Variants of an antibody Fv against a PadR family transcriptional regulator

Target, a bacterial transcriptional regulator of the PadR family: MERNQGNLLQGTLDLLILKAIGDGEFHGLGIARRVEQITGDTFKVRPGSLFPALHRMEEAGWLKSFWGASENNRRAKYYRRTKAGERQLGVETEQWTTISRAIGHALKTT

Starting Fv, with heavy chain (HC) and light chain (LC) each numbered sequentially: VH: QVQLVQSGAEVKKPGSSVKVSCKASGYTFKDYPIEWVRQAPGQGLEWMGIIEIEYDEIDYNQRFKGRVTITADESTSTAYMELSSLRSEDTAVYYCARWENEGGKQKMLWGQGTLVTVSS VL: DIVMTQTPLSLSVTPGQPASISCRSSQSVLTSRGINILHWYLQKPGQSPQLLIYEGSNRASGVPDRFSGSGSGTDFTLKISRVEAEDVGVYYCMQMLRHPGTFGQGTKLEIK

The two are predicted to dock like this:
Amino acid sequence: MERNQGNLLQGTLDLLILKAIGDGEFHGLGIARRVEQITGDTFKVRPGSLFPALHRMEEAGWLKSFWGASENNRRAKYYRRTKAGERQLGVETEQWTTISRAIGHALKTT
Amino acid sequence: QVQLVQSGAEVKKPGSSVKVSCKASGYTFKDYPIEWVRQAPGQGLEWMGIIEIEYDEIDYNQRFKGRVTITADESTSTAYMELSSLRSEDTAVYYCARWENEGGKQKMLWGQGTLVTVSS
Amino acid sequence: DIVMTQTPLSLSVTPGQPASISCRSSQSVLTSRGINILHWYLQKPGQSPQLLIYEGSNRASGVPDRFSGSGSGTDFTLKISRVEAEDVGVYYCMQMLRHPGTFGQGTKLEIK
């Protein structure tokens, strides 16, 4: 697990996970693949960072899970976003927009 | 040959704990989740929990959370279920099980069961 | 918890005749990909349970084709086209879409 001490980095992973899952259902490594895809391979998500985040987000009620067959016909734990998770995505998106705008302004100021 | 072999029957006092082992052989242990199911005498089946071993993803039946702990030891290819604060209604046969893929079809492999008797 | 309700709870069948067991869930067990996370088990006297049908309608490895599963969402049926003596036992439906996994109460099948 790559542990980052800033709320920005943790919140970025949570935002990306919520966005990657959308209205679908994915097992953990499938979520990692989707995060990489939607970020143009900018973010590489390792199992050591991913699974603790999924567990924390399930405890928060933003995700729910079930067990089903994966593409290799093994049992895997799948995650879906809840209504609370959808609302949390909105919160995370607003916070990111605010931070991105502020940083952009700062970088233009001399 | 693929097997799940469980520990032997136990007799316990109320308030104590029991730890049932489930030793796997004949396959790559970490690749297949192990689930636990119990059956009280004359009763139906009750799902207790599941562990995905490689990434340590564990789910419990809420009814048992706080009293049940499911673990796995990759070095011995053994899964464990520990139930604490035993009550007489915990008297049951405890099974471990995993899903098996055979030629594109599913099958389940079950342990032989472990009788746990809780009596004063 | 999702409640799984089986009917009948007991069934006495003449050998060679068909049998049918219903299972109803209190909530849909269908995934967004169209897969029902609903399984059927048989427990023969003195034995561990065995998987018969997985995901609503797929026969498990080694299960005879006289067993079939049908249904979707909340209503499921297990059918045995021609009951044999070896089919005696207790049949359970089980869902794993929502935590915790839950079993039906069981249907005891006997030969009359």
């Amino acid at each position: 697990m790559e542990r980052n001490q800033g709320n920005l980095l943790q919140g970025t992973l949570d935002l990306l996970i919520l966005k990657a899952i959308g209205d679908g259902e994915f097992h953990g490594l499938g979520i990692a693949r989707r995060v990489e895809q939607i970020t143009g391979d900018t973010f590489k998500v390792r199992p050591g960072s991913l699974f603790p985040a999924l567990h924390r987000m399930e405890e928060a009620g933003w995700l729910k899970s079930f067990w089903g067959a994966s593409e290799n016909n093994r049992r895997a734990k799948y995650y879906r976003r809840t209504k609370a998770g959808e609302r949390q995505l909105g919160v995370e998106t607003e916070q990111w927009t605010t931070i991105s705008r502020a940083i952009g302004h700062a970088l233009k100021t001399t | 040959q693929v097997q799940l072999v469980q520990s032997g029957a136990e007799v316990k006092k109320p308030g104590s704990s029991v730890k049932v082992s489930c030793k796997a052989s004949g396959y790559t242990f970490k690749d297949y989740p192990i689930e636990w199911v119990r059956q009280a005498p004359g009763q139906g089946l009750e799902w207790m929990g599941i562990i995905e071993i490689e990434y340590d993803e564990i789910d419990y039946n809420q009814r048992f959370k706080g009293r049940v702990t499911i673990t796995a030891d990759e070095s011995t290819s053994t899964a464990y279920m520990e139930l604490s604060s035993l009550r007489s209604e915990d008297t049951a046969v405890y099974y471990c099980a995993r899903w098996e893929n055979e030629g594109g079809k599913q099958k389940m492999l079950w342990g032989q069961g472990t009788l746990v008797t809780v009596s004063s | 918890d999702i409640v799984m309700t089986q009917t009948p709870l007991s069934l006495s069948v003449t050998p060679g005749q068909p049998a049918s067991i219903s299972c109803r869930s209190s909530q849909s067990v269908l995934t967004s990909r169209g897969i029902n996370i609903l399984h059927w088990y048989l427990q023969k006297p003195g034995q561990s349970p065995q998987l018969l049908i997985y995901e609503g309608s797929n026969r498990a490895s080694g299960v005879p084709d006289r067993f079939s599963g049908s249904g979707s969402g909340t209503d499921f049926t297990l059918k045995i086209s021609r009951v044999e003596a070896e089919d005696v036992g207790v049949y359970y439906c089980m869902q794993m879409l929502r935590h915790p996994g839950t079993f039906g109460q069981g249907t005891k099948l006997e030969i009359k």

None of these binders was made or assayed; all structures and binding outcomes were computed.

1. Introducing LC R33N gave no appreciable shift in predicted binding. In CDR-L1 of the starting design, LC Arg33 formed a hydrogen bond to the backbone of target Glu25, and the shorter, neutral asparagine also formed one with that residue. One polar contact apparently stood in for another, and the starting design remained the running best.

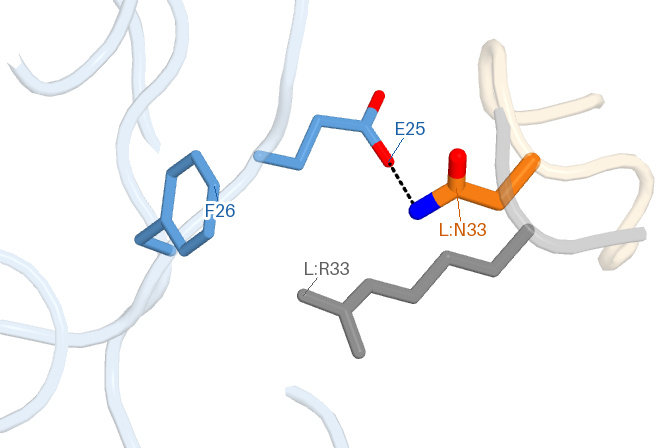
LC R33N beside target Glu25 and Phe26, with the old side chain in gray, the new one in orange and target residues in blue. Here and below, any dashes link polar atoms that lie close in one sampled model; only those that persist from model to model count as bonds in the text.

2. When LC R33K was modeled, the complex was essentially unaffected. Lysine kept the positive charge but only grazed target Glu25, giving up the hydrogen bond to its backbone. That bond therefore seemed to contribute little, and the change was not kept.

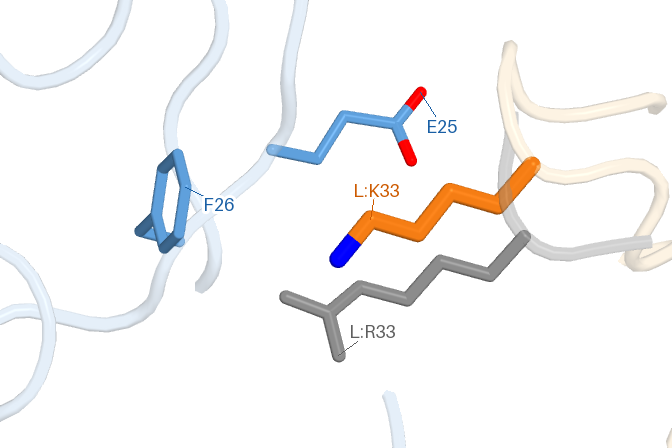
LC R33K with target Glu25 and Phe26.

3. With HC E52I, the direction of predicted binding was downward. HC Glu52, in CDR-H2, had rested against target Trp67. The isoleucine variant could not be placed reliably on the target, so there were no new contacts from which to explain the decline. Having an aromatic neighbor did not guarantee that a more hydrophobic side chain would help, and glutamate stayed.

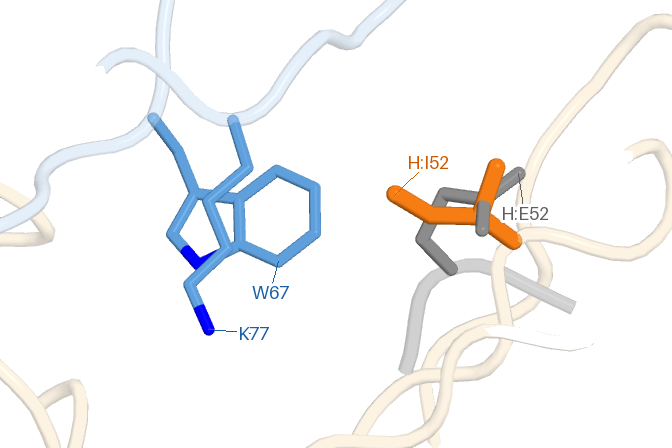
HC E52I with target Trp67 and Lys77.

4. For the binder carrying LC R98E, association with the target was predicted to be favored over the running best. LC Arg98, in CDR-L3, had held a positive charge close to target Arg80. Glutamate instead formed salt bridges with target Lys64 and Arg80. Reversing the charge probably helped in two ways, removing a repulsion and adding an attraction to the same basic patch. This variant became the running best.

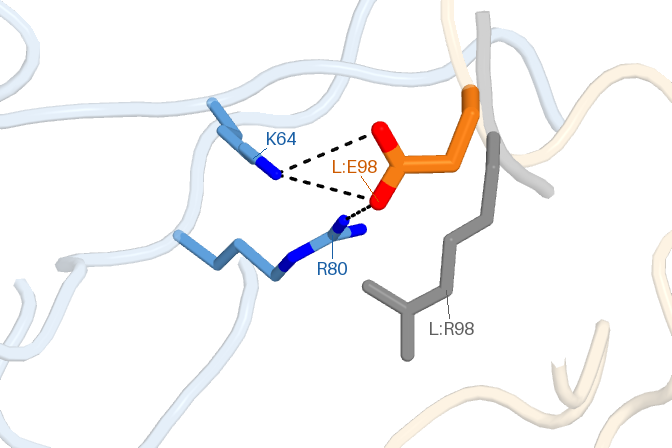
LC R98E with target Lys64 and Arg80.

5. Introducing LC R33K, now alongside LC Glu98, left predicted binding about where it was. In this background LC Arg33 only brushed target Glu25 and Tyr78, whereas lysine made a hydrogen bond to the Glu25 backbone. The bond had been lost in variant 2 and gained here, neither time with a clear effect, which again suggested a minor contact. Arginine was retained.

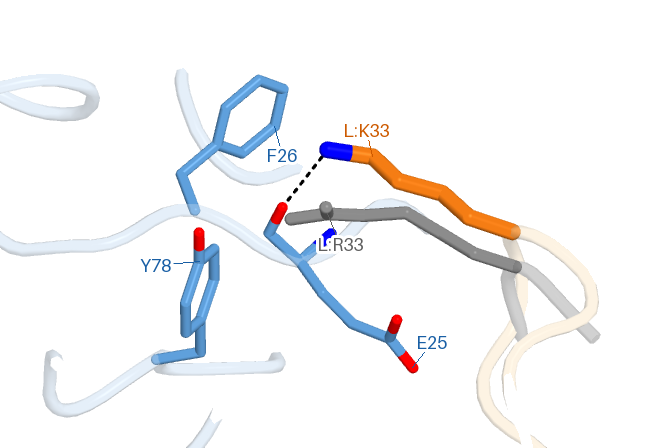
LC R33K with target Glu25, Phe26 and Tyr78.

6. When LC M96E was modeled, the complex was strongly destabilized. LC Met96, in CDR-L3, had lain against target Trp67. Glutamate exchanged that contact for a salt bridge with target Arg75, while LC Thr31 gained packing against target Glu25. Methionine's flexible, nonpolar side chain suits an indole ring, and a carboxylate is costly to strip of water, so the new ion pair probably could not repay what was lost. The change was dropped.

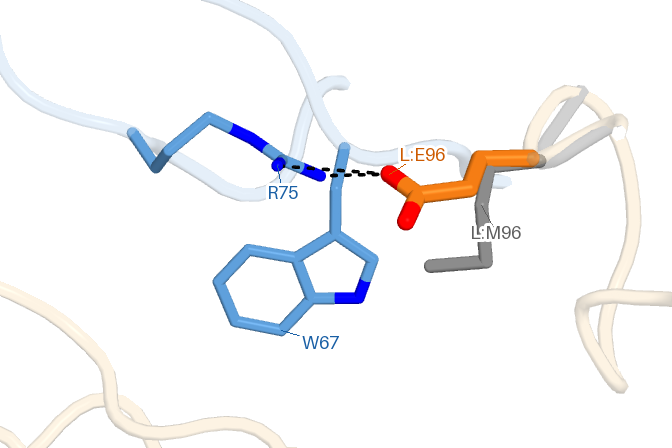
LC M96E with target Trp67 and Arg75.

7. With LC S32V, predicted binding moved in neither direction. LC Ser32, in CDR-L1, had hydrogen-bonded to target Glu25 through both backbone and side chain. Valine kept the backbone bond and, lacking a hydroxyl, leaned against Glu25 instead, while neighboring LC Thr31 picked up a hydrogen bond to the same residue. The loop seemed able to compensate, and the running best kept serine.

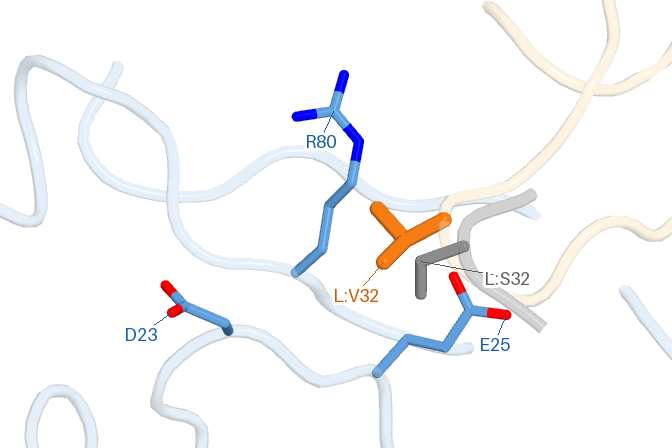
LC S32V with target Asp23, Glu25 and Arg80.

8. For the binder carrying LC H99I, predicted association was on par with the running best. LC His99, in CDR-L3, had made a hydrogen bond to target Ser65, whereas isoleucine settled against target Trp67. A polar contact was apparently traded for a nonpolar one of similar worth, and histidine stayed.

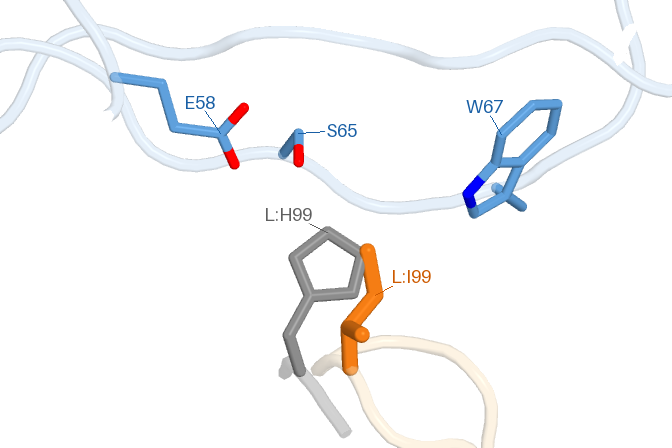
LC H99I with target Glu58, Ser65 and Trp67.

9. Introducing LC E55A brought a large decline in predicted binding. LC Glu55, in CDR-L2, had made only glancing contact with target Ala69 and Arg75, and alanine made no consistent contact at all. Elsewhere, HC Glu57 lost its packing against target Lys77. These small differences did not readily explain so large an effect. The glutamate may have offset the charge of target Arg75 or supported neighboring binder loops, and it was retained.

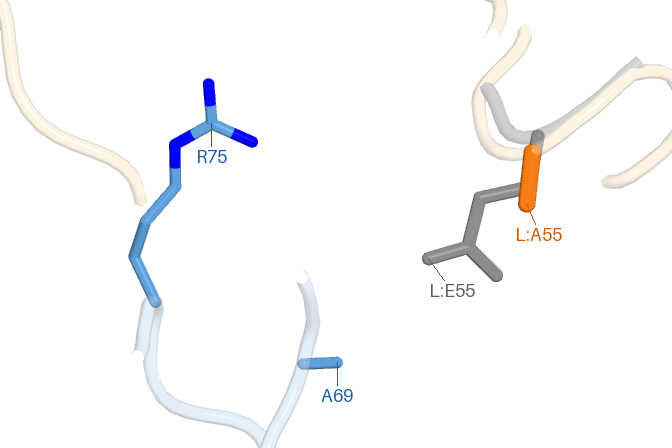
LC E55A with target Ala69 and Arg75.

10. When LC L97W was modeled, the complex was stabilized. LC Leu97, in CDR-L3, had packed against target Phe66 alone, while tryptophan reached both Phe66 and Arg80. A broad indole ring can lie against an aromatic ring and an arginine side chain at once, and this wider coverage of the target's strands probably accounted for the gain. The change joined LC R98E in the running best.

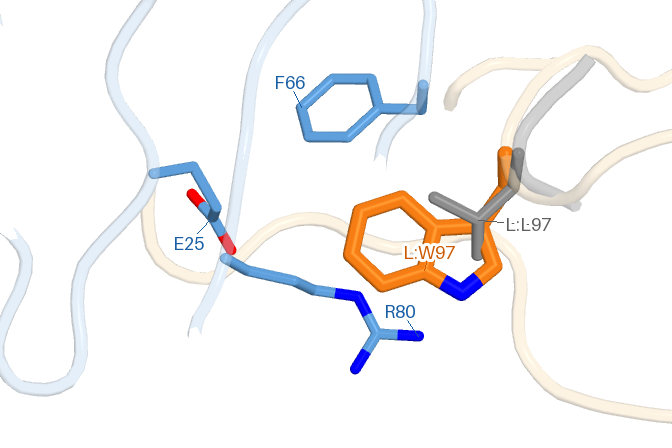
LC L97W with target Glu25, Phe66 and Arg80.

11. With HC P33A, predicted binding held level. HC Pro33, in CDR-H1, had sat against target Trp67 and Arg75, but the smaller alanine only skimmed Arg75. Meanwhile LC Trp97 gained contact with target Glu25. Either that gain balanced the loss or the proline's contacts mattered little; this variant could not separate the two readings. Proline stayed.

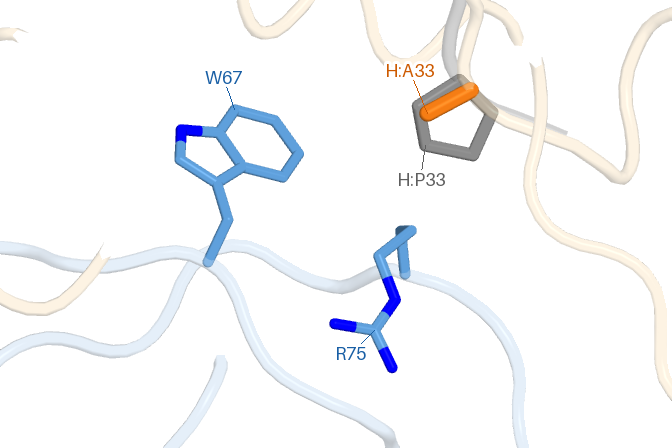
HC P33A with target Trp67 and Arg75.

12. For the binder carrying LC W97F, computed association roughly matched the running best. Phenylalanine packed against target Phe66 and Arg80, as tryptophan had. A single aromatic ring thus seemed sufficient to span the pair, which leucine had not done. With no advantage to the change, tryptophan was carried forward.

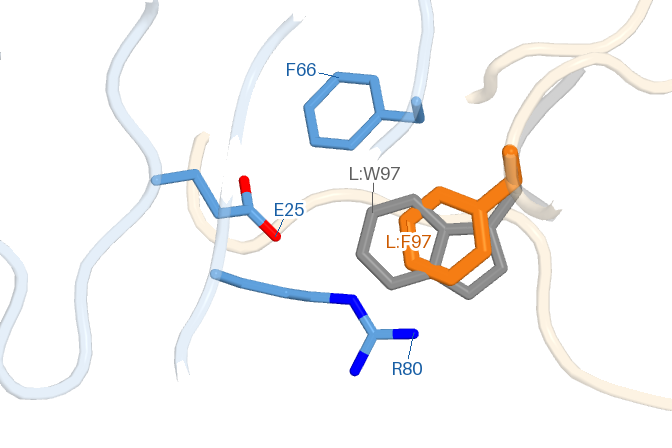
LC W97F with target Glu25, Phe66 and Arg80.

13. Introducing HC E57L produced an improvement in predicted binding. HC Glu57, in CDR-H2, had packed against target Phe51 and Lys77 and hydrogen-bonded to target Tyr79. Leucine kept only the Phe51 contact. Elsewhere, LC Trp97 gained packing against target Glu25, and HC Tyr55 lost its contact with target Leu29. The contacts alone did not explain the improvement, but a nonpolar side chain plausibly suited the Phe51 ring better than a carboxylate partly shielded from water. This variant became the running best.

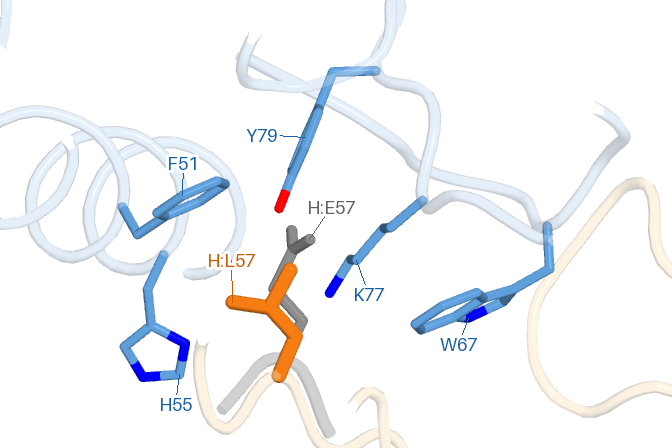
HC E57L with target Phe51, His55, Trp67, Lys77 and Tyr79.

14. When LC W97V was modeled, the complex was greatly destabilized. In the running best, LC Trp97 lay against target Glu25, Phe66 and Arg80, whereas valine scarcely reached target Ser65, Phe66 and Arg80. Taken with the leucine and phenylalanine results, this suggested that the position needed reach and a flat ring surface as well as hydrophobicity. Tryptophan was retained.

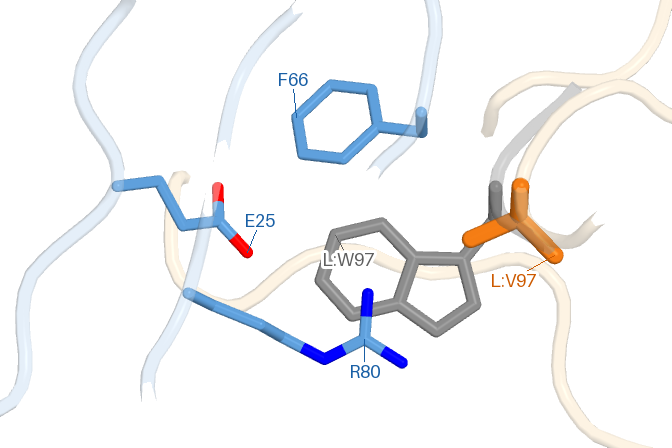
LC W97V with target Glu25, Phe66 and Arg80.

The best design overall was variant 13, which combined LC R98E, LC L97W and HC E57L. It was predicted to bind far better than the starting design, and its interface was modeled with confidence.

Its sequence: VH: QVQLVQSGAEVKKPGSSVKVSCKASGYTFKDYPIEWVRQAPGQGLEWMGIIEIEYDLIDYNQRFKGRVTITADESTSTAYMELSSLRSEDTAVYYCARWENEGGKQKMLWGQGTLVTVSS VL: DIVMTQTPLSLSVTPGQPASISCRSSQSVLTSRGINILHWYLQKPGQSPQLLIYEGSNRASGVPDRFSGSGSGTDFTLKISRVEAEDVGVYYCMQMWEHPGTFGQGTKLEIK

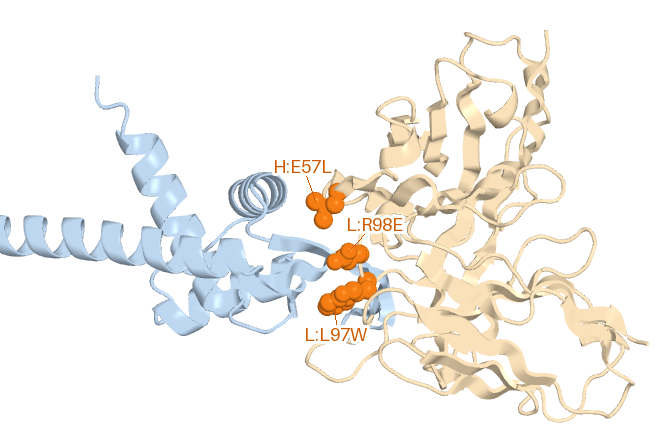
The whole final complex, with the target in pale blue, the binder in pale orange and the side chains that differ from the start as orange spheres.

Against this target, the predictions favored a CDR-L3 with three adjacent side chains matched to the exposed strands: nonpolar methionine at LC 96 against target Trp67, an aromatic ring at LC 97 across target Phe66 and Arg80, and an acid at LC 98 facing target Lys64 and Arg80. They also favored leucine over glutamate at HC 57, beside Phe51 on a target helix, and keeping the glutamates at HC 52 and LC 55, although the reasons for keeping those two remained uncertain.

In the final model, HC Asp31 and HC Asp59 also formed salt bridges with target Arg74 and Lys77, respectively. HC Tyr55 covered target Pro47 and Phe51, and HC Trp99 lay against target Arg75. No variant probed these binder positions, so their importance was not established. LC 32, LC 33, LC 99 and HC 33 tolerated the changes tried but offered no predicted gain.

The predictions disfavored a positive charge at LC 98, a small side chain at LC 97, and a charge in place of the nonpolar packing at LC 96, even when it made a salt bridge. They also warned against isoleucine at HC 52, and against trimming LC Glu55 merely because its direct contacts looked slight.